A nanobody against the competence protein ComGF

The starting design was a nanobody modelled against ComGF from Thermoactinomycetaceae, with all three CDR loops on an arginine-rich surface.

Target sequence: MVIIIPAVMNLYLSMERDLKKIVGKQHLQGEAAAWMTDFRDEVKSGRHFRLTEEGWLLFERSSGDTVRYSHDRRRLVRSVRRAGEKRFKGRTVMAHNVYIVTFATDREGVFVDIGLQNWHSDVSYQTYIRGRAP

Starting nanobody: QVQLVESGGGLVQVGGSLRLSCVVSGSVPSDYVMGWYRQAPGKRREMVADIGYEGDAYYAGSVKGRFTISRDNAKKTSYLQMNNVKPEDTGVYYCRLSSEEEYWGQGTQVTVSS

Predicted structure:
């Protein structure tokens, strides 16, 4: 004899859904925190913040190298053009699960609005980071 | 095609002044950075100064207070005013333009004599 209790099944499915949301959110938060730390440190020493026509972030490092941050197929990608070289190289995926990122710049720094999303969760962050003083 | 032409280099006595110019020809998107780099014989090319499109200027520590970078966006020209020059300022000075692409001039010689 097999008795299936619908209320027990519904509780199980509800608990499973909640767990997936919690784990998914923690993963997104961890990925965002790791990238944000590195990004903040790099921007603090950067200068001449500007955007490409596509809305990608460009800025100069103290070395004179140019850094580009771009959004490619849900990835936040960093690349560098060293002074004296023609092309950006060294593409590094800085974060996954990036469904949207928006940069805005002024003479003194960078505003970033970033949204991360997976199957069960999403998170977003907005911050302003001041660059190197003149 | 974008080209950079430096001028104003030459011989200058220690403590003297010299003004370098860099004229940009060709079509460049607005919001580009202009800069001056220099290279002494046997040494690596080093940044001297750079200036953003809105006039924000940055200097190497060795020239801060002595050199002034400026730009005239209407003339597409960058200037480097070199005051109180020292023997270590001797070298070839290169103009740099940084946008989504990067461009360099051919260089102009600056020689500081006593």
């Amino acid at each position: 004899m097999v008795i299936i209790i619908p209320a027990v099944m519904n509780l199980y499915l509800s608990m499973e859904r909640d767990l997936k949301k919690i784990v998914g959110k923690q993963h997104l938060q961890g990925e965002a925190a790791a990238w944000m730390t590195d990004f903040r440190d790099e921007v603090k020493s950067g200068r001449h913040f500007r955007l490409t026509e596509e809305g990608w972030l460009l800025f100069e490092r103290s070395s004179g190298d140019t850094v580009r941050y771009s959004h490619d197929r849900r990835r936040l990608v960093r690349s560098v053009r060293r002074a004296g070289e023609k092309r950006f190289k060294g593409r590094t995926v800085m974060a996954h699960n990036v469904y949207i990122v928006t940069f805005a710049t002024d003479r003194e720094g960078v505003f970033v609005d970033i949204g991360l999303q997976n199957w069960h969760s999403d998170v977003s962050y907005q911050t302003y980071i001041r660059g190197r003083a003149p | 095609q974008v080209q950079l032409v430096e001028s104003g280099g030459g011989l200058v006595q220690v403590g003297g002044s010299l003004r370098l110019s860099c004229v940009v020809s060709g079509s460049v998107p607005s919001d580009y950075v202009m800069g001056w780099y220099r290279q002494a014989p046997g040494k690596r090319r080093e940044m001297v100064a750079d200036i953003g499109y809105e006039g924000d200027a940055y200097y190497a520590g060795s020239v801060k207070g002595r050199f002034t970078i400026s730009r005239d966006n209407a003339k597409k020209t960058s200037y480097l005013q070199m005051n109180n020059v020292k023997p270590e300022d001797t070298g070839v000075y290169y103009c740099r333009l940084s946008s989504e692409e990067e461009y360099w001039g051919q260089g102009t010689q600056v020689t500081v004599s006593s």

Numbering is sequential along each chain, not by an antibody scheme. CDR1 lay against the target's His48 and Arg50, CDR2 around its Arg47 and His48, and CDR3 across the strands bearing its Glu60, Thr66 and Arg81. Binding was never measured, and all structures and effects here are computational predictions. Each nanobody mutant was compared with the baseline, the best design up to that point.

Phenylalanine in place of Tyr58, in CDR2, was predicted to impair binding severely. The tyrosine had rested against the target's Arg47, His48 and Arg132 to Pro134, hydrogen bonding to the Arg132 backbone. Phenylalanine lacks the hydroxyl, but the mutant could not be placed reliably, leaving the cause uncertain.

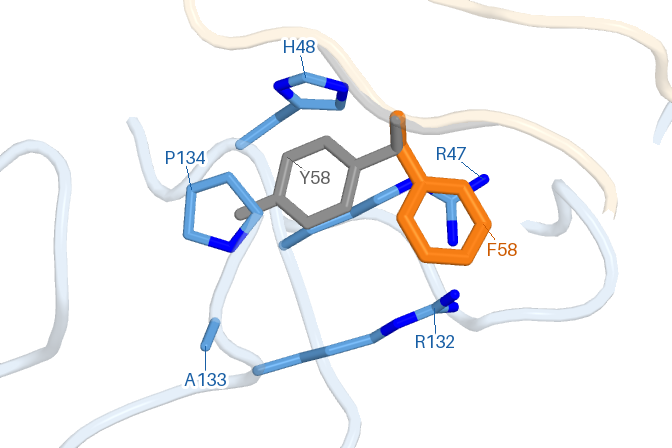
Phenylalanine (orange) in place of Tyr58 (gray), overlaid on the baseline pose near target Arg47, His48 and Arg132 (blue). These views use one predicted model apiece and draw its polar contacts as dashes; the text goes by what most predictions agree on, which may be fewer bonds.

The same phenylalanine together with aspartate in place of Ser99, in CDR3, was predicted to bind far more weakly. Ser99 had made a backbone hydrogen bond to the target's Arg81. No dependable complex emerged, and the aspartate evidently offered no rescue.

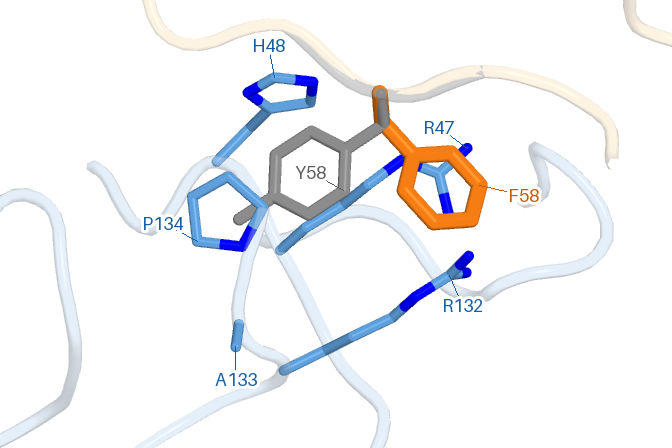
Phenylalanine in place of Tyr58, overlaid on the baseline pose beside target Arg47, His48 and Arg132.

With aspartate in place of Ser99 alone, predicted binding was greatly reduced and the docking uncertain. A backbone bond to the target's Arg81 need not depend on the side chain, so the old contact does not explain this.

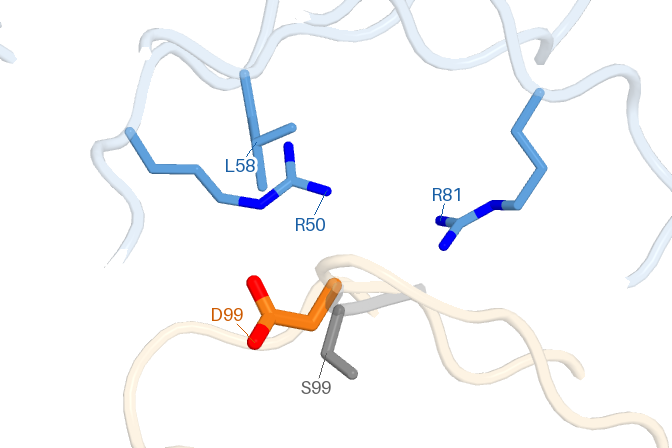
Aspartate in place of Ser99, overlaid on the baseline pose near target Arg50, Leu58 and Arg81.

Arginine in place of Glu54, in CDR2, combined with phenylalanine in place of Tyr58, was predicted to improve binding. The glutamate had no steady partner, and the arginine only grazed the target's Phe49. Phe58 kept the ring contacts without the hydrogen bond, while the nanobody's Ser98 gained a backbone bond to the target's Arg50. Since Phe58 alone had fared badly, the arginine appeared responsible, though its slight contact hardly explains why. This double mutant became the baseline.

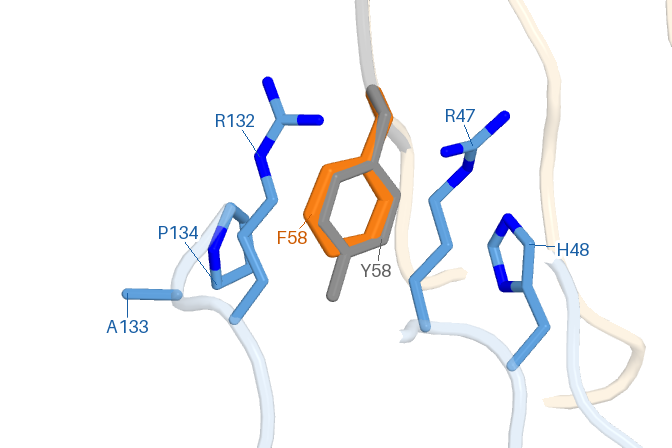
Phenylalanine in place of Tyr58, with target Arg47, His48 and Arg132 to Pro134.

Isoleucine in place of Phe58 was expected to give a much weaker binder. Of the ring's partners on the target, only Arg47 and Pro134 remained. The nanobody's Asp31 and Trp104 also lost contact with the target's Arg50 and Ala83, respectively. The branched side chain probably covered less surface while offering no polar interaction in return.

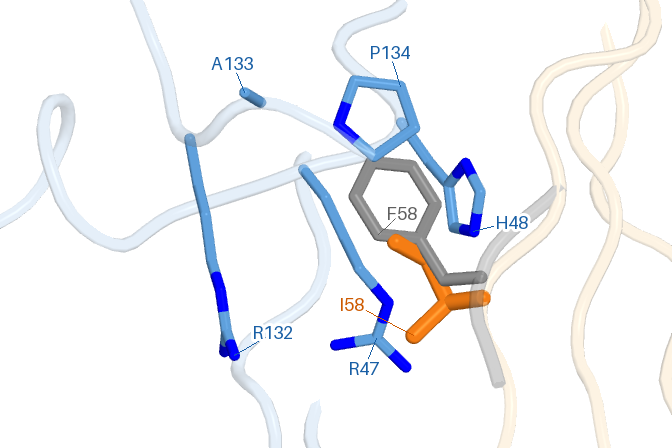
Isoleucine in place of Phe58, with target Arg47, His48 and Arg132 to Pro134.

Lysine in place of Val33, in CDR1, with glutamine in place of Tyr103, in CDR3, was predicted to diminish binding sharply. Val33 had nestled against the target's His48 and Arg50, while Tyr103 had no steady contact. A positive charge beside Arg50 may be unwelcome, but the pose was unresolved and neither mutation was isolated.

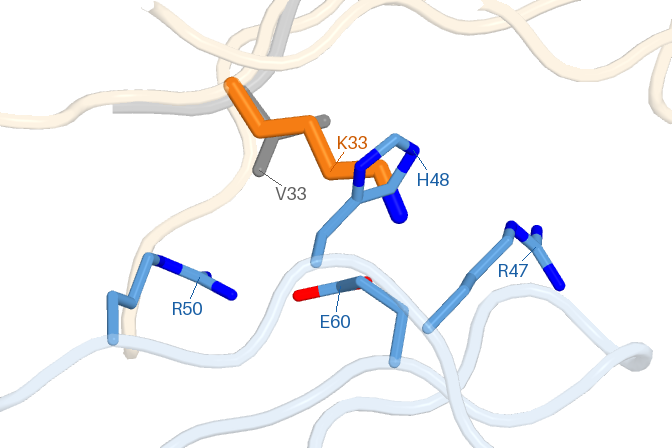
Lysine in place of Val33, overlaid on the baseline pose near target His48, Arg50 and Glu60.

Serine in place of Glu102, in CDR3, was predicted to impair binding. The glutamate had lain along the target's Arg81 and Ala83 and hydrogen bonded to its Gly84 backbone. The nanobody now docked differently, with the serine just brushing the target's Glu54 and Trp56, suggesting that the longer acidic side chain had helped hold CDR3 in position.

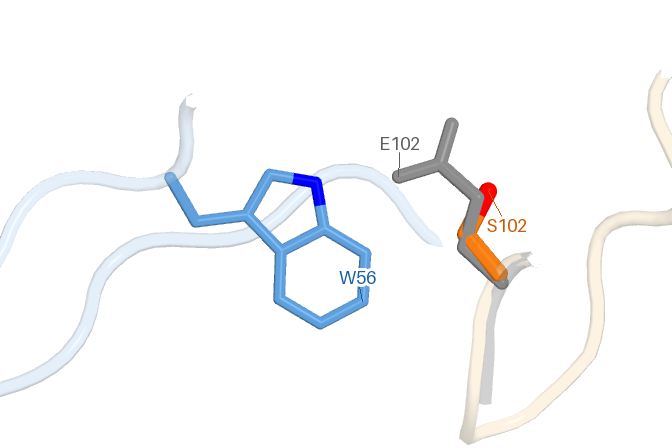
Serine in place of Glu102 near target Trp56, with the baseline nanobody overlaid on the new pose.

Aspartate in place of Phe58 was predicted to boost binding. It exchanged the ring's broad contact for a salt bridge to the target's Arg132, a charge pairing that plausibly suits this basic patch. The nanobody's Pro29, Val33 and Arg54 gained contacts with the target's Glu53, Glu60 and Thr105 backbone, respectively. Its Asp50, Glu100 and Trp104 lost their respective links to the target's Arg47, Glu53 and Ala83, so the gain may reflect a wider resettling. The baseline now carried Arg54 and Asp58.

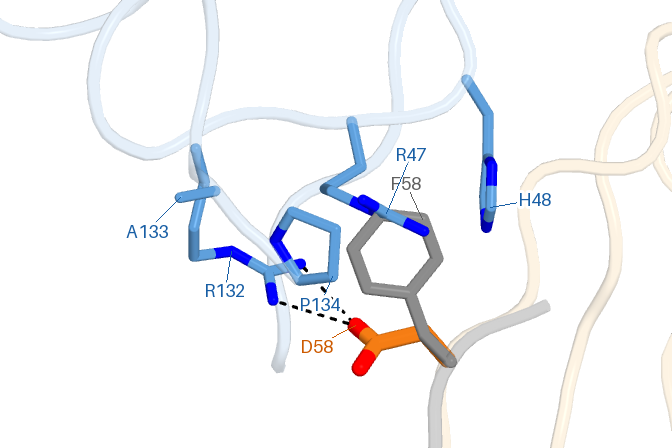
Aspartate in place of Phe58, with target Arg47, His48 and Arg132 to Pro134.

Tyrosine in place of Ile51, in CDR2, was predicted to bind much more weakly. The isoleucine had only skimmed the target's His48, so contacts explain little, and no reliable pose was found. This position usually faces into the nanobody, where a large ring might disturb the loop.

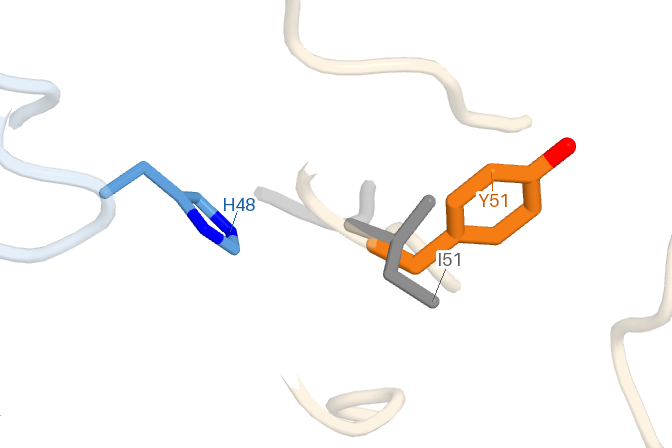
Tyrosine in place of Ile51, near target His48.

Predicted binding fell steeply with glycine in place of Arg96, in CDR3. The arginine had formed a salt bridge with the target's Glu60 and hydrogen bonds to its Thr66 and Gly64 backbone, despite the like charge of its Arg81 nearby. Glycine can supply no such side-chain bonds, which probably explains the lack of a settled complex.

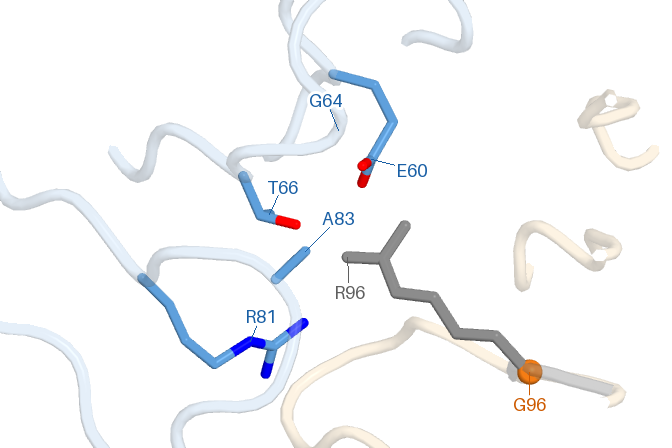
Glycine in place of Arg96, overlaid on the baseline pose near target Glu60, Gly64, Thr66 and Arg81.

Proline in place of Ser98, in CDR3, was expected to make a far weaker binder. The serine had hydrogen bonded to the target's Arg50, Glu60, Thr66 and Arg81, also engaging Arg50 through its backbone. The mutant's placement was uncertain, but proline has neither a hydroxyl nor a backbone NH and presumably could not sustain that network.

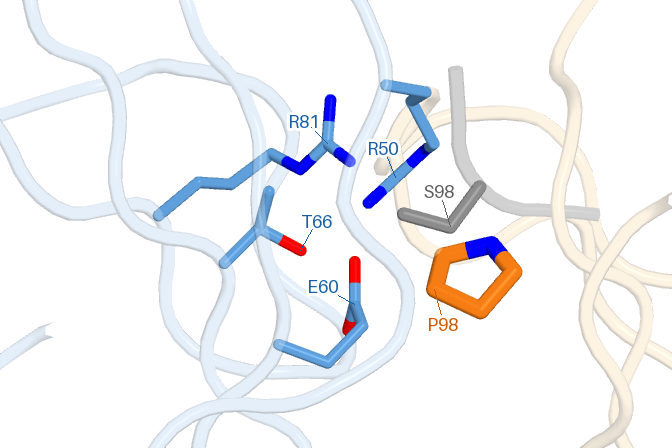
Proline in place of Ser98, overlaid on the baseline pose among target Arg50, Glu60, Thr66 and Arg81.

Tyrosine in place of Arg54, with aspartate in place of Glu102, was predicted to impair binding greatly. In this baseline, Arg54 hydrogen bonded to the target's Phe49, Thr105 and Arg107 and lay against its Asp106. Tyrosine would offer fewer hydrogen bond donors, and the shorter aspartate might not reach the target's Gly84. No trustworthy pose emerged, and either change could be responsible.

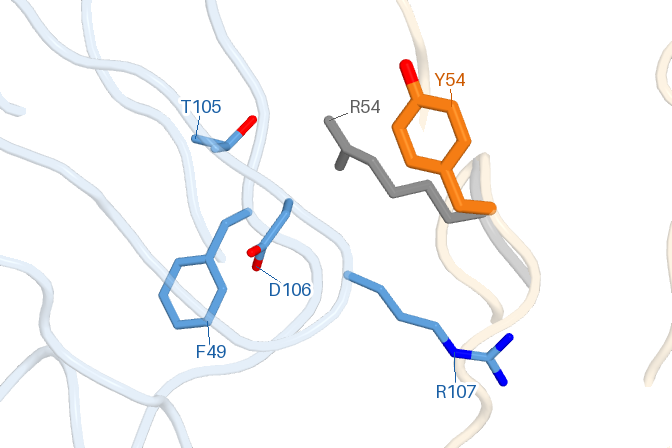
Tyrosine in place of Arg54, overlaid on the baseline pose near target Phe49 and Thr105 to Arg107.

For threonine in place of Asp50, in CDR2, plus tyrosine in place of Glu102, predicted binding was much reduced. Asp50's hydrogen bond to the target's His48 dwindled to a faint contact. Tyr102 bonded to the target's Gly64, Thr66 and Arg81, but the nanobody's Val33 lost the target's Glu60, and Arg54 lost its bonds to the Phe49 and Thr105 backbone. New contacts at one end apparently could not offset losses elsewhere.

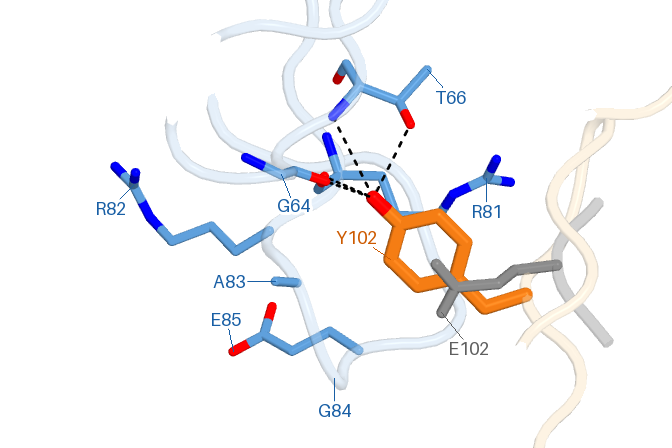
Tyrosine in place of Glu102, with target Gly64, Thr66 and Arg81 to Glu85.

Lysine in place of Asp31, in CDR1, with asparagine in place of Arg54, was predicted to diminish binding heavily. Asp31 had been marginally in contact with the target's Arg50. In an altered pose, Lys31 met the target's Ala83 and Asn54 grazed its Glu85. Loss of the arginine's hydrogen bonds is a plausible cause, though the charge reversal may have contributed.

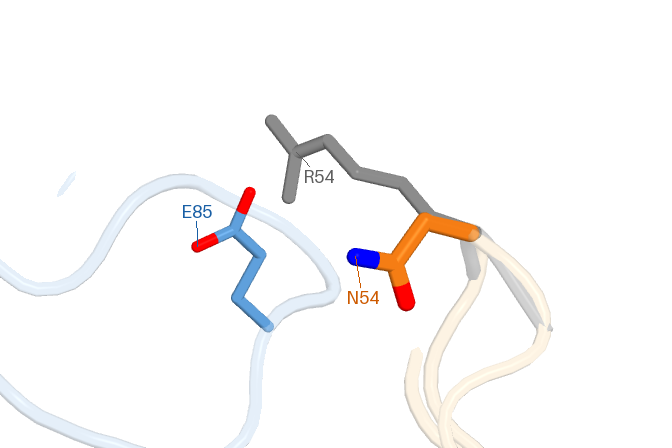
Asparagine in place of Arg54 near target Glu85, with the baseline nanobody overlaid on the new pose.

Tyrosine in place of Asp56, in CDR2, with tryptophan in place of Glu102, was predicted to bind far more weakly. Asp56 had hydrogen bonded to the target's His48 and rested against its Arg107, while Glu102 lay along its Arg81. Both mutations put bulky rings where acids had faced arginines, but their effects could not be separated and the docking was unreliable.

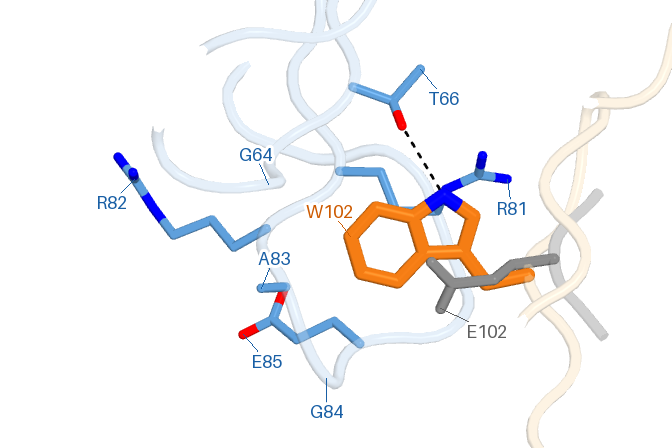
Tryptophan in place of Glu102, with target Gly64, Thr66 and Arg81 to Glu85.

Glutamine in place of Ser98 was expected to yield a much weaker binder, and gave no convincing complex. Glutamine can hydrogen bond, but was probably too long for the space among the target's Arg50, Glu60, Thr66 and Arg81.

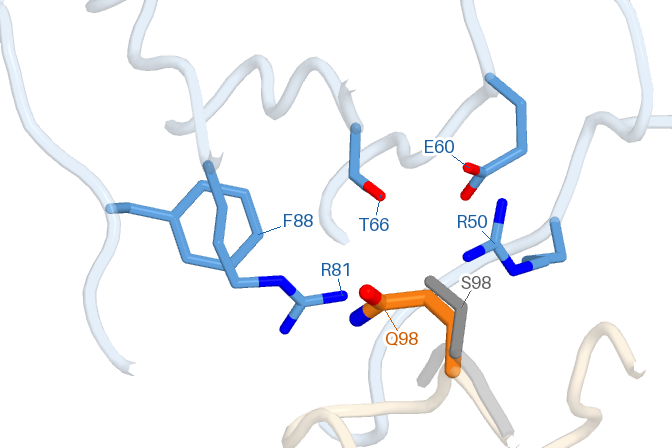
Glutamine in place of Ser98, overlaid on the baseline pose among target Arg50, Glu60, Thr66 and Arg81.

With threonine in place of Ser98, predicted binding was reduced. Of the serine's partners, only the target's Arg50 remained bonded. The nanobody's Asp50 regained its salt bridge to the target's Arg47, but its Val33, Ala57 and Arg96 lost the target's Glu60, Arg47 and Thr66, respectively. Even an added methyl group seemed to crowd this site.

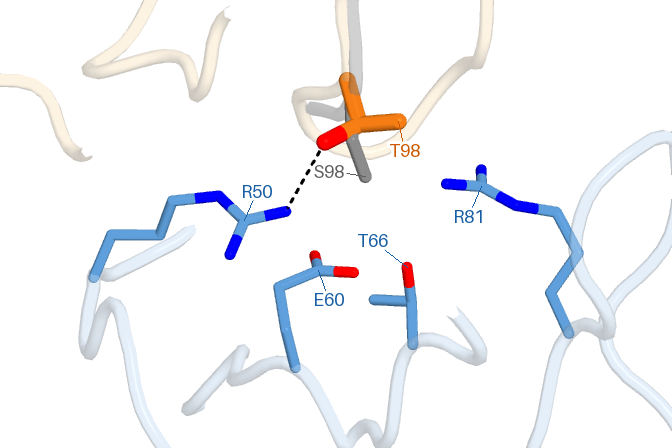
Threonine in place of Ser98, with target Arg50, Glu60, Thr66 and Arg81.

The best design carried arginine in place of Glu54 and aspartate in place of Tyr58. It was predicted to bind far more tightly than the starting nanobody, with moderate confidence in the modelled interface.

Final nanobody: QVQLVESGGGLVQVGGSLRLSCVVSGSVPSDYVMGWYRQAPGKRREMVADIGYRGDADYAGSVKGRFTISRDNAKKTSYLQMNNVKPEDTGVYYCRLSSEEEYWGQGTQVTVSS

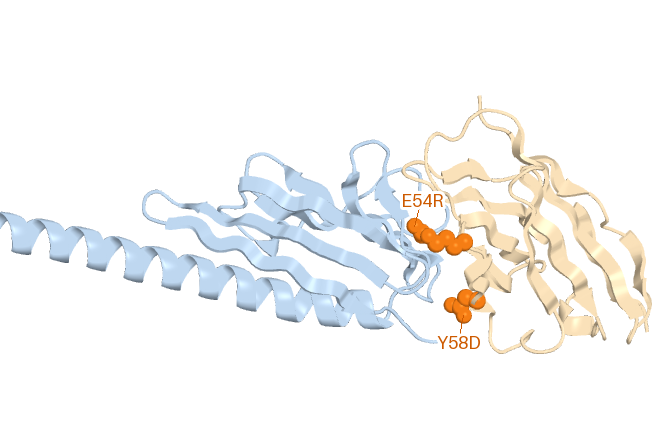
The final complex, with the target pale blue, the nanobody pale orange and its mutated side chains as orange spheres.

Against this target, the predictions favored a closely fitted polar interface. In CDR3, they favored a small hydroxyl at position 98 among the target's Arg50, Glu60, Thr66 and Arg81, arginine at 96 to pair with its Glu60, and glutamate at 102 beside its Arg81 and Gly84. In CDR2, they favored arginine at 54 reaching the target's Phe49 and Thr105, and aspartate at 58 facing its Arg132. Val33, Asp50 and Asp56 of the nanobody also carried contacts around the target's His48, though they were changed only in double mutants. The predictions disfavored extra bulk or proline at 98, glycine at 96, isoleucine at 58, tyrosine at 51, aspartate at 99 and serine at 102.